# A nanobody against the exposed strand of a lipoyl-binding domain

The surface covered by this nanobody was an exposed β-strand and the loops beside it, on a lipoyl-binding domain-containing protein from Desulfotomaculaceae. Every structure and binding effect below was computed, not measured.

Target sequence: MSENNRKTIASPVPGKVAEVKTKPGDQVKRGDLLLIVEAMKMYNRVLTPYDGVVREVAVSAGQKVNTSDPLVVIEV

Starting nanobody: QVQLVESGGGLVQAGGSLTLSCVASGRTSSVYTYGWFRQAPGKEREFVAAILPELFLENYADSVKGRFTISRDDAKNTVYLQMNSLKPEETAVYYCAASLSYKGVDSPESYKYWGQGTQVTVSS

Computed backbone of the complex, before any changes:
Amino acid sequence: MSENNRKTIASPVPGKVAEVKTKPGDQVKRGDLLLIVEAMKMYNRVLTPYDGVVREVAVSAGQKVNTSDPLVVIEV
Amino acid sequence: QVQLVESGGGLVQAGGSLTLSCVASGRTSSVYTYGWFRQAPGKEREFVAAILPELFLENYADSVKGRFTISRDDAKNTVYLQMNSLKPEETAVYYCAASLSYKGVDSPESYKYWGQGTQVTVSS
């Protein structure tokens, strides 16, 4: 039986990943900070909408991202 | 259609902390973005922070990152701005604002509803 309870958190904005605050295996609750994306003049804190377990972090600090690029996969 | 009322302003010593509150009422279900702006005498209104509850995003001006935190209590329809390590140059009237879109979160022109403002004075 395949895993079908995984949710991908995508970048809401273009920018550069300033910090990654989570790692595979972390248990998270709705509203927990996943990572920070720095756009030109703003500091964006990306939070999880889900309770679950982080299964993948698809980006690293310093990486450029565009809107909709995958950031984190959470098993709910 | 949306009313915003700020409170919590006052006089504080440099290095101190203050919490501002903004109570939203009316058609708040149509609000996509809540923002805090500030305006010092003789200056233009400056973006401080925004929260986009449905997108799980918080945005901050570089000048306040690490010191200010925006948050929202869904049950009370209240947006907060926690301000720590305050500096004298942060003396200003602080405004709560609401937008019906996600565009231009750092632009005052993108916000349709505004509170009356609350004075924050940081003395040295």
């Amino acid at each position: 039986m395949s895993e079908n309870n995984r949710k991908t958190i995508a970048s809401p904005v273009p920018g550069k990943v300033a910090e990654v605050k989570t790692k595979p295996g972390d248990q998270v609750k709705r509203g927990d900070l996943l990572l920070i994306v720095e756009a030109m003049k703003m500091y964006n804190r990306v939070l999880t909408p889900y309770d679950g377990v982080v299964r993948e972090v698809a980006v690293s600090a310093g990486q450029k991202v565009n809107t909709s690029d995958p950031l984190v996969v959470i098993e709910v | 259609q949306v009313q915003l009322v700020e409170s919590g302003g006052g006089l504080v010593q440099a290095g101190g902390s203050l919490t501002l509150s903004c109570v939203a009422s009316g058609r708040t279900s149509s609000v996509y973005t809540y923002g805090w702006f500030r305006q010092a005498p003789g200056k233009e209104r400056e973006f401080v922070a925004a929260i986009l509850p449905e997108l799980f995003l918080e945005n901050y001006a570089d000048s306040v990152k690490g010191r200010f935190t925006i948050s929202r209590d869904d049950a009370k329809n209240t947006v907060y701005l926690q301000m720590n390590s305050l500096k004298p140059e942060e003396t200003a009237v602080y405004y709560c604002a609401a937008s019906l879109s996600y565009k231009g979160v750092d632009s005052p022109e993108s916000y349709k509803y505004w509170g009356q403002g609350t004075q924050v004075t940081v003395s040295s």

Numbering runs sequentially along each chain, not by an antibody scheme. At the start, the binder's Phe56, Glu58 and Tyr60 made backbone hydrogen bonds with the target's Leu47, Arg45 and Tyr43, respectively, while the binder's Phe47 and CDR3 touched the target's Met42. Each mutant was built on the incumbent, the best design up to then, and compared with it. Swaps were always in the binder.

## CDR2 and its surroundings

The first mutant had tyrosine in place of CDR2's Leu57, which touched the target's Pro12 and Val46, and glutamate in place of CDR3's Asp106, which touched the target's Met42. Against the incumbent, the pair was predicted to make a poorer binder. The mutant could not be placed reliably on the target. Both side chains grew, so crowding was plausible, but neither swap could be blamed alone.

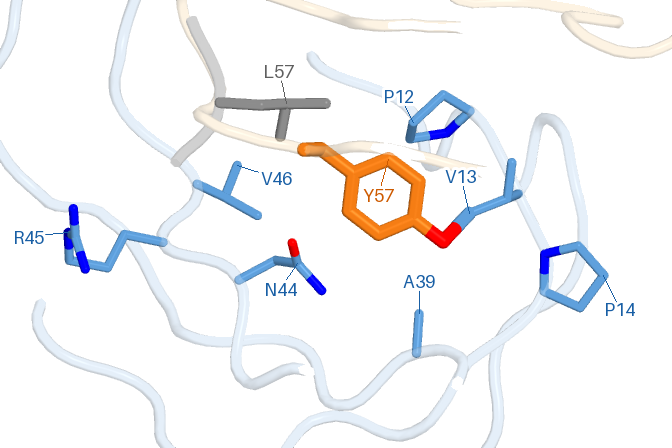
Tyrosine in place of Leu57 near the target's Pro12 and Val46, with the old side chain gray, the new one orange and target residues blue. In every panel, a dashed line is a polar contact in that particular model; some don't hold up in repeat predictions, and the text doesn't count them.

Next came histidine in place of Asn59, which hydrogen-bonded to the target's Asn44. The computed call was that binding stayed about flat. Histidine kept the bond and also rested against Asn44, so one polar partner apparently stood in for another. The incumbent stayed.

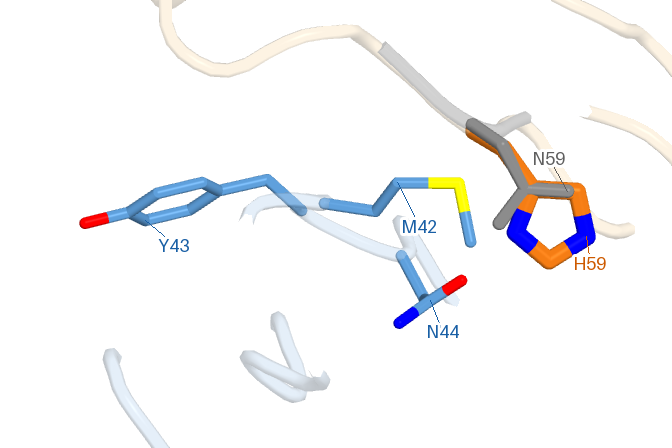
Histidine in place of Asn59, beside the target's Met42, Tyr43 and Asn44.

Valine then went in place of Phe56, which lay against the target's Arg30, Leu47, Thr48 and Pro49. The prediction was a probable impairment. No dependable binding pose emerged, but a short, branched side chain presumably could not cover the patch that the ring had spanned.

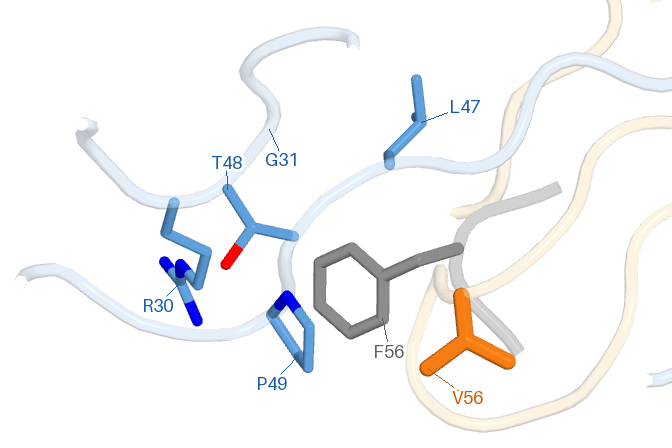
Valine in place of Phe56, with the target's Arg30, Leu47, Thr48 and Pro49.

## CDR3 and the target's Met42

One mutant combined threonine in place of Val105, which touched the target's Met42, with asparagine in place of Lys112, which had no steady target contact. Per the model, binding moved upward, and both swaps were carried forward. Thr105 only grazed Met42 and Asn112 still had no regular partner, so the contacts did not explain the gain. Threonine has valine's shape with a hydroxyl, and the other swap removed a positive charge, but their effects were never separated.

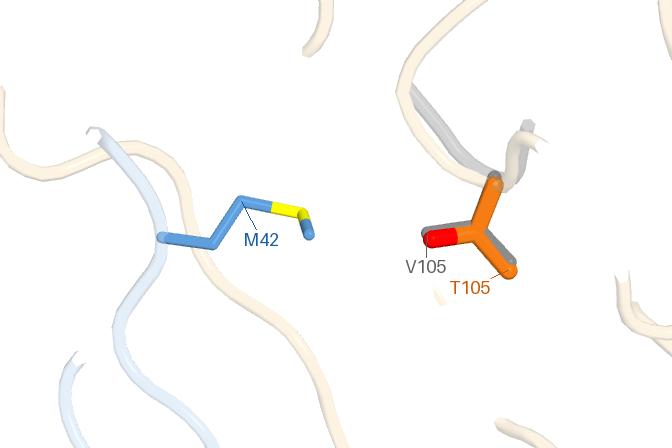
Threonine in place of Val105, next to the target's Met42.

## CDR2 along the target's strand

Methionine was tried in place of Leu57, the neighbor of the target's Pro12 and Val46. This was predicted to leave a poorer binder than the incumbent. The modelled complex was too uncertain to read contacts from, so the cause was unclear. Methionine is as greasy as leucine but longer and more flexible, and in this background, with Asn59 two residues along, it may not have found a good fit.

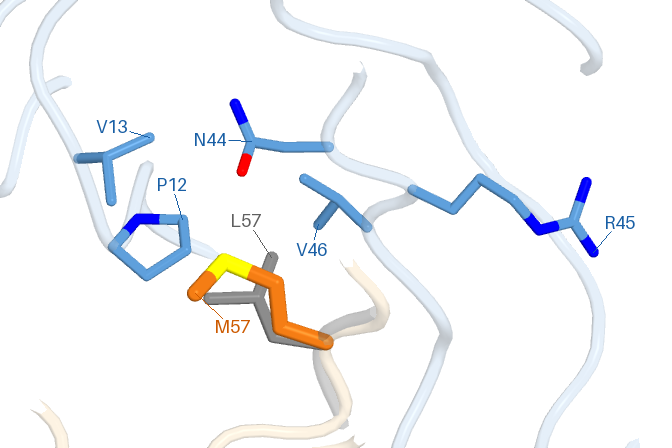
Methionine in place of Leu57, near the target's Pro12, Val13, Asn44 and Val46.

The following mutant had isoleucine in place of Leu57 and serine in place of Asn59. The leucine touched the target's Pro12 and Val46, while the asparagine bonded to Asn44 and by then also touched Met42. Here the model called binding up, and this became the incumbent.

Ile57 kept only Pro12, Ser59 kept only the bond to Asn44, and the binder's Tyr60 stopped leaning on the target's Tyr43. Added contact was therefore not the explanation. Branched residues such as isoleucine favor strand conformations, and serine supplies a hydrogen bond with little bulk, so either could have helped.

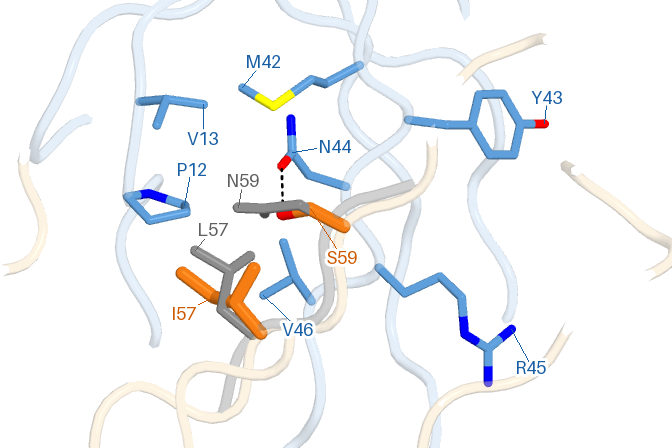
Isoleucine in place of Leu57 and serine in place of Asn59, along the target's Pro12, Met42, Asn44 and Val46.

Aspartate in place of Glu58 was then paired with asparagine in place of Ser59, the partner of the target's Asn44. Glu58 had a backbone bond and a salt bridge to the target's Arg45 and also touched Leu47. The predicted result was a large impairment.

Asp58 kept both links to Arg45 and lay against it, but lost Leu47. Asn59 bonded to and touched Asn44, which Ile57 now also reached. The shorter acid may have held its salt bridge in a less comfortable geometry, although the return of asparagine could equally have mattered.

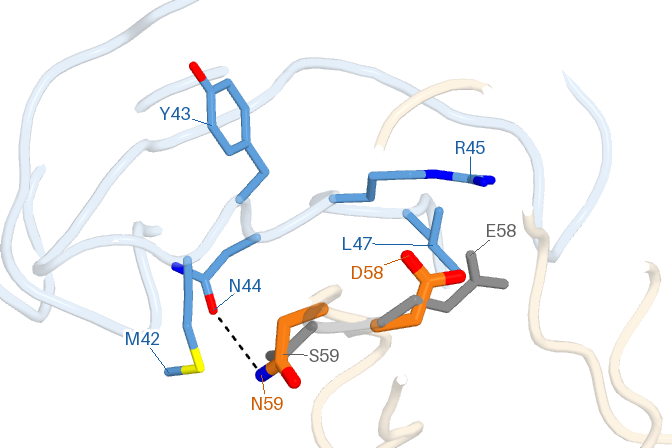
Aspartate in place of Glu58 and asparagine in place of Ser59, facing the target's Asn44, Arg45 and Leu47.

Methionine next went in place of Ile57, which touched only the target's Pro12. Relative to the incumbent, modelled binding moved upward, and the swap was kept. Met57 reached Pro12, Val13 and Asn44, and the binder's Leu55 also settled against Pro12. The long chain probably filled the space between the target's loop and strand.

Methionine had lost here earlier, but against leucine and with Asn59 present. Since residues 57 and 59 could both reach the target's Asn44, the smaller Ser59 may have made room for it.

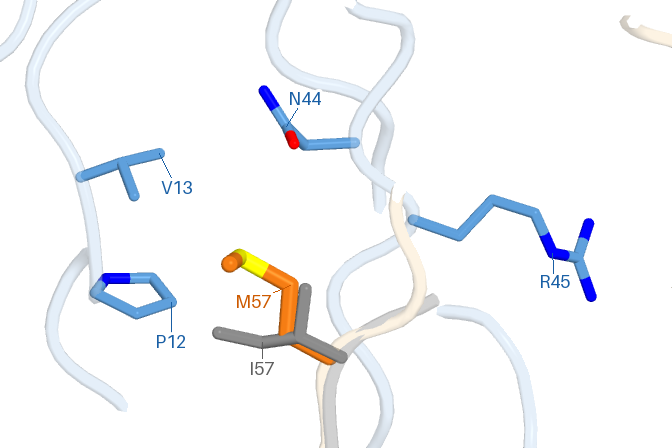
Methionine in place of Ile57, among the target's Pro12, Val13 and Asn44.

Then came alanine in place of Met57, with its contacts to the target's Pro12, Val13 and Asn44. It was predicted to leave a much poorer binder. Alanine retained only Pro12, and a new contact between the binder's Asp62 and the target's Lys41 did not compensate. A lone methyl group likely left the space underfilled.

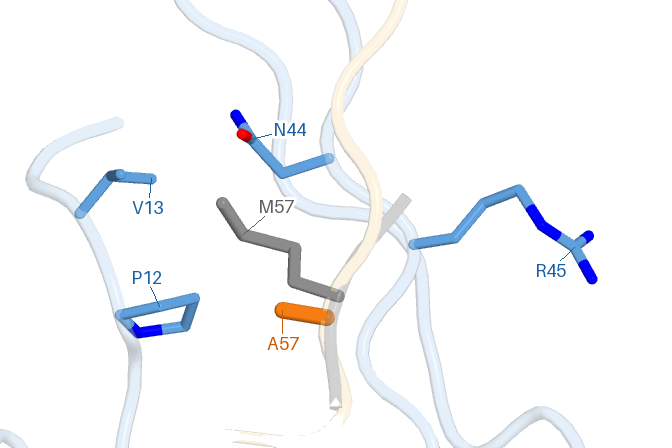
Alanine in place of Met57, near the target's Pro12, Val13 and Asn44.

## The outer loops and the CDR2 tip

In CDR3, serine went in place of Lys103, which had no lasting contact with the target. The computed call was essentially flat, and the incumbent stayed. Serine found no partner either, which suggested that this side chain and its charge mattered little.

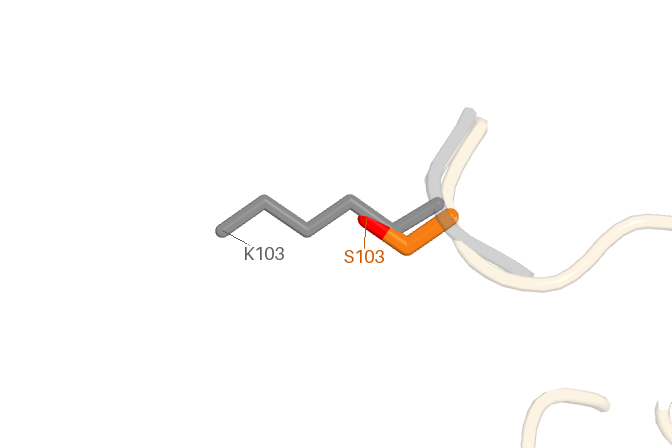
Serine in place of Lys103, with no target residue close enough to draw.

Aspartate was tried in place of Phe56, which in this incumbent touched the target's Arg30, Leu47 and Pro49. The model indicated a probable severe impairment, with no trustworthy pose. An acid might seem a natural partner for Arg30, but much of this patch is nonpolar. A small charged group would cover little of it and be costly to strip of water.

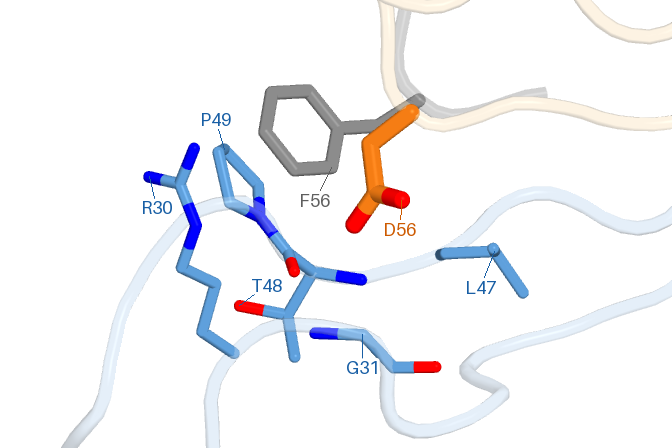
Aspartate in place of Phe56, laid onto the earlier design's pose beside the target's Arg30, Leu47 and Pro49.

In CDR1, lysine went in place of Tyr32, which made no consistent target contact. Per the model, binding moved upward, and this mutant became the incumbent. Lys32 had no steady contact either, but a salt bridge appeared between the binder's framework Lys65 and the target's Glu38. The benefit was presumably indirect, perhaps a shift in loop shape or overall charge, and the contacts did not show how the swap led to that bridge.

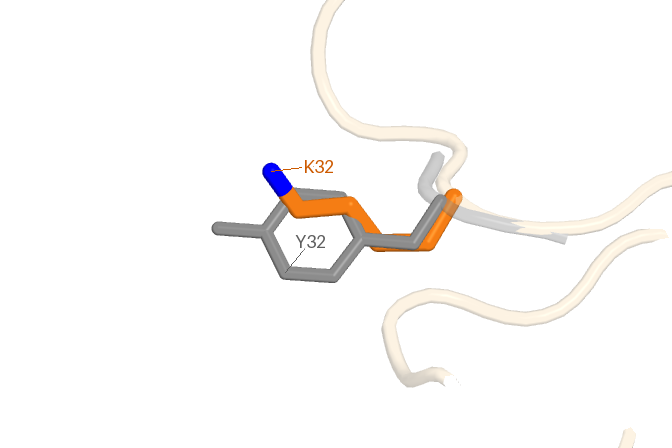
Lysine in place of Tyr32, with no target residue near enough to show.

## The target's patch around Leu47

Leucine was put in place of Phe56, whose ring lay against the target's Arg30, Leu47, Thr48 and Pro49. Against the incumbent, it was predicted to give a far poorer binder. Leucine kept the backbone bond to Leu47 and most of the contacts, but lost Thr48. Hydrophobicity alone seemed insufficient, probably because a flat ring lies against arginine and proline more fully than an aliphatic chain does.

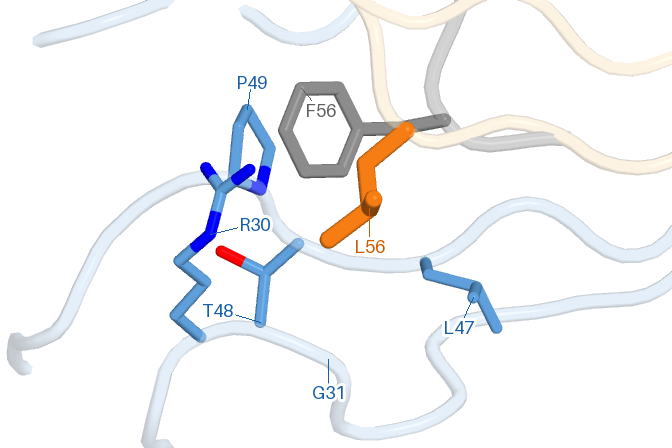
Leucine in place of Phe56, against the target's Arg30, Leu47, Thr48 and Pro49.

Another mutant had tyrosine in place of Phe56, on that same patch, and alanine in place of Ser59, which bonded to the target's Asn44. The model called binding down. Tyr56 kept all of phenylalanine's contacts, whereas Ala59 lost the hydrogen bond and merely brushed the target's Met42, Tyr43 and Asn44. The bridge from the binder's Lys65 to Glu38 also disappeared. These lost polar links were the likelier cause, though tyrosine was never tested alone.

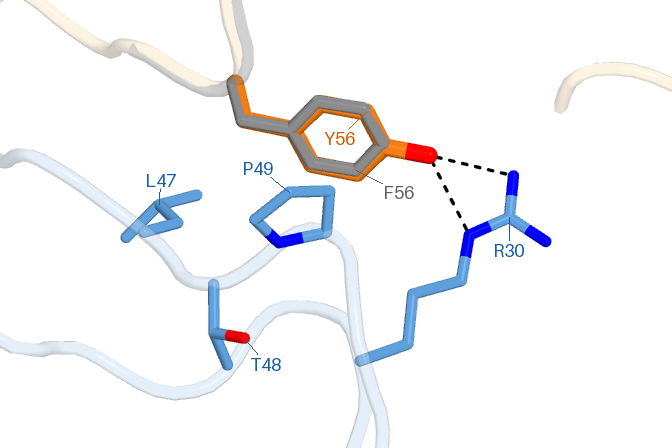
Tyrosine in place of Phe56, with the target's Arg30, Leu47, Thr48 and Pro49.

Lysine in place of Leu55, which touched the target's Pro12, was combined with leucine in place of Phe56 on the Leu47 patch. A large impairment was predicted. Lys55 only skimmed Pro12 and Leu47, and Leu56 again missed Thr48. Leucine at 56 had already done badly alone, so this showed only that lysine did not rescue it.

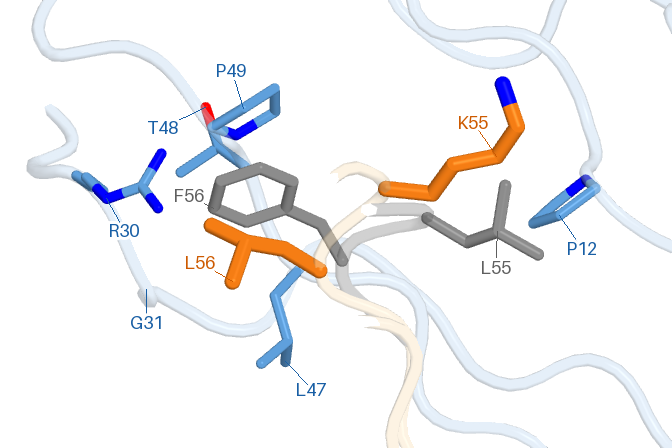
Lysine in place of Leu55 and leucine in place of Phe56, near the target's Pro12, Arg30, Leu47 and Pro49.

Aspartate in place of Phe56 was tried again, now in the Lys32 background, where the ring touched the target's Arg30, Leu47, Thr48 and Pro49. Modelled binding moved sharply downward. Once more the binder could not be positioned with confidence, consistent with a small acid being unsuited to this surface.

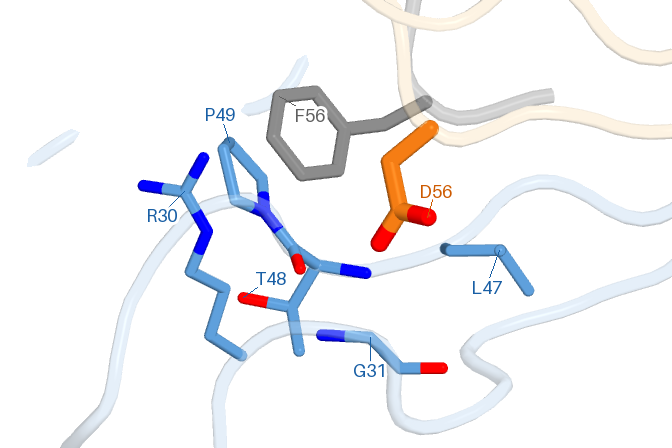
Aspartate in place of Phe56, overlaid on the earlier design's pose with the target's Arg30, Leu47, Thr48 and Pro49.

Isoleucine also went in place of Phe56, facing those same target residues. It was predicted to leave a much poorer binder than the incumbent. Like leucine, it held Arg30, Leu47, Pro49 and the backbone bond but lost Thr48, again suggesting that the ring's breadth mattered.

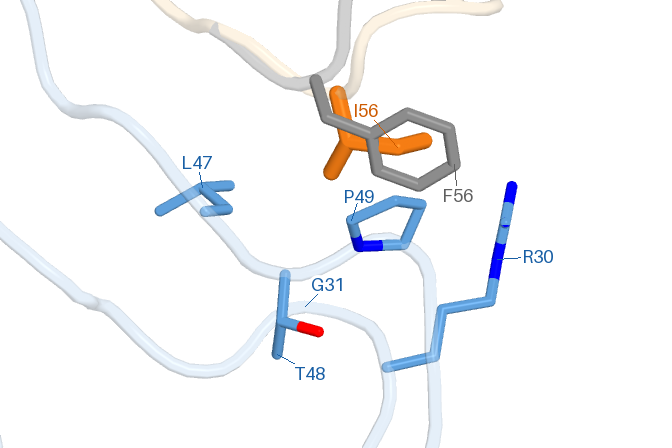
Isoleucine in place of Phe56, beside the target's Arg30, Leu47, Thr48 and Pro49.

## The whole interface

The overall best was the mutant that introduced Lys32, which also carried Met57, Ser59, Thr105 and Asn112. It was predicted to bind far better than the starting nanobody, with a confidently modelled interface.

Final nanobody: QVQLVESGGGLVQAGGSLTLSCVASGRTSSVKTYGWFRQAPGKEREFVAAILPELFMESYADSVKGRFTISRDDAKNTVYLQMNSLKPEETAVYYCAASLSYKGTDSPESYNYWGQGTQVTVSS

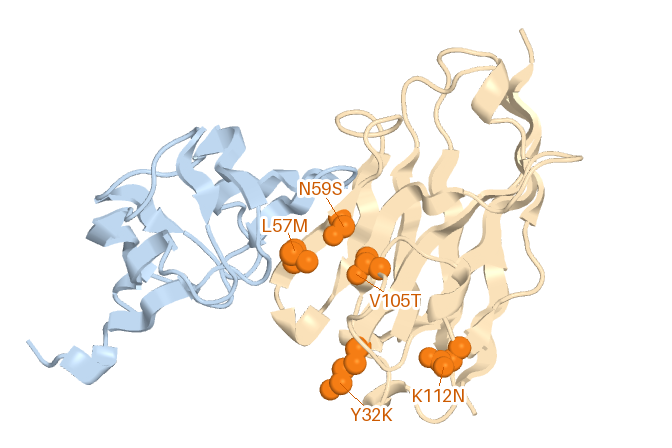
The final complex, with the target pale blue, the binder pale orange and side chains that differ from the start as orange spheres.

The predictions favored a binder that paired its backbone with the target's Tyr43, Arg45 and Leu47 and filled the surfaces alongside. Binder position 56 did best with phenylalanine spread across the target's Arg30, Leu47, Thr48 and Pro49. Position 57 favored methionine reaching Pro12, Val13 and Asn44, though only in designs with Ser59, a small hydrogen-bonding partner for Asn44. The favored design also kept Glu58, which formed a salt bridge with the target's Arg45 while reaching Leu47.

At the edges, the binder's Leu55 covered Pro12, its Phe47, Thr105 and Asp106 surrounded Met42, and its Lys65 paired with Glu38. The binder's Asp62 sat near that same acid, a possible repulsion that went untested.

The predictions argued against aliphatic or acidic residues at 56 and alanine at 57. With less certainty, because these came in paired swaps, they also disfavored tyrosine at 57, a shorter acid at 58 and losing the hydrogen bond at 59.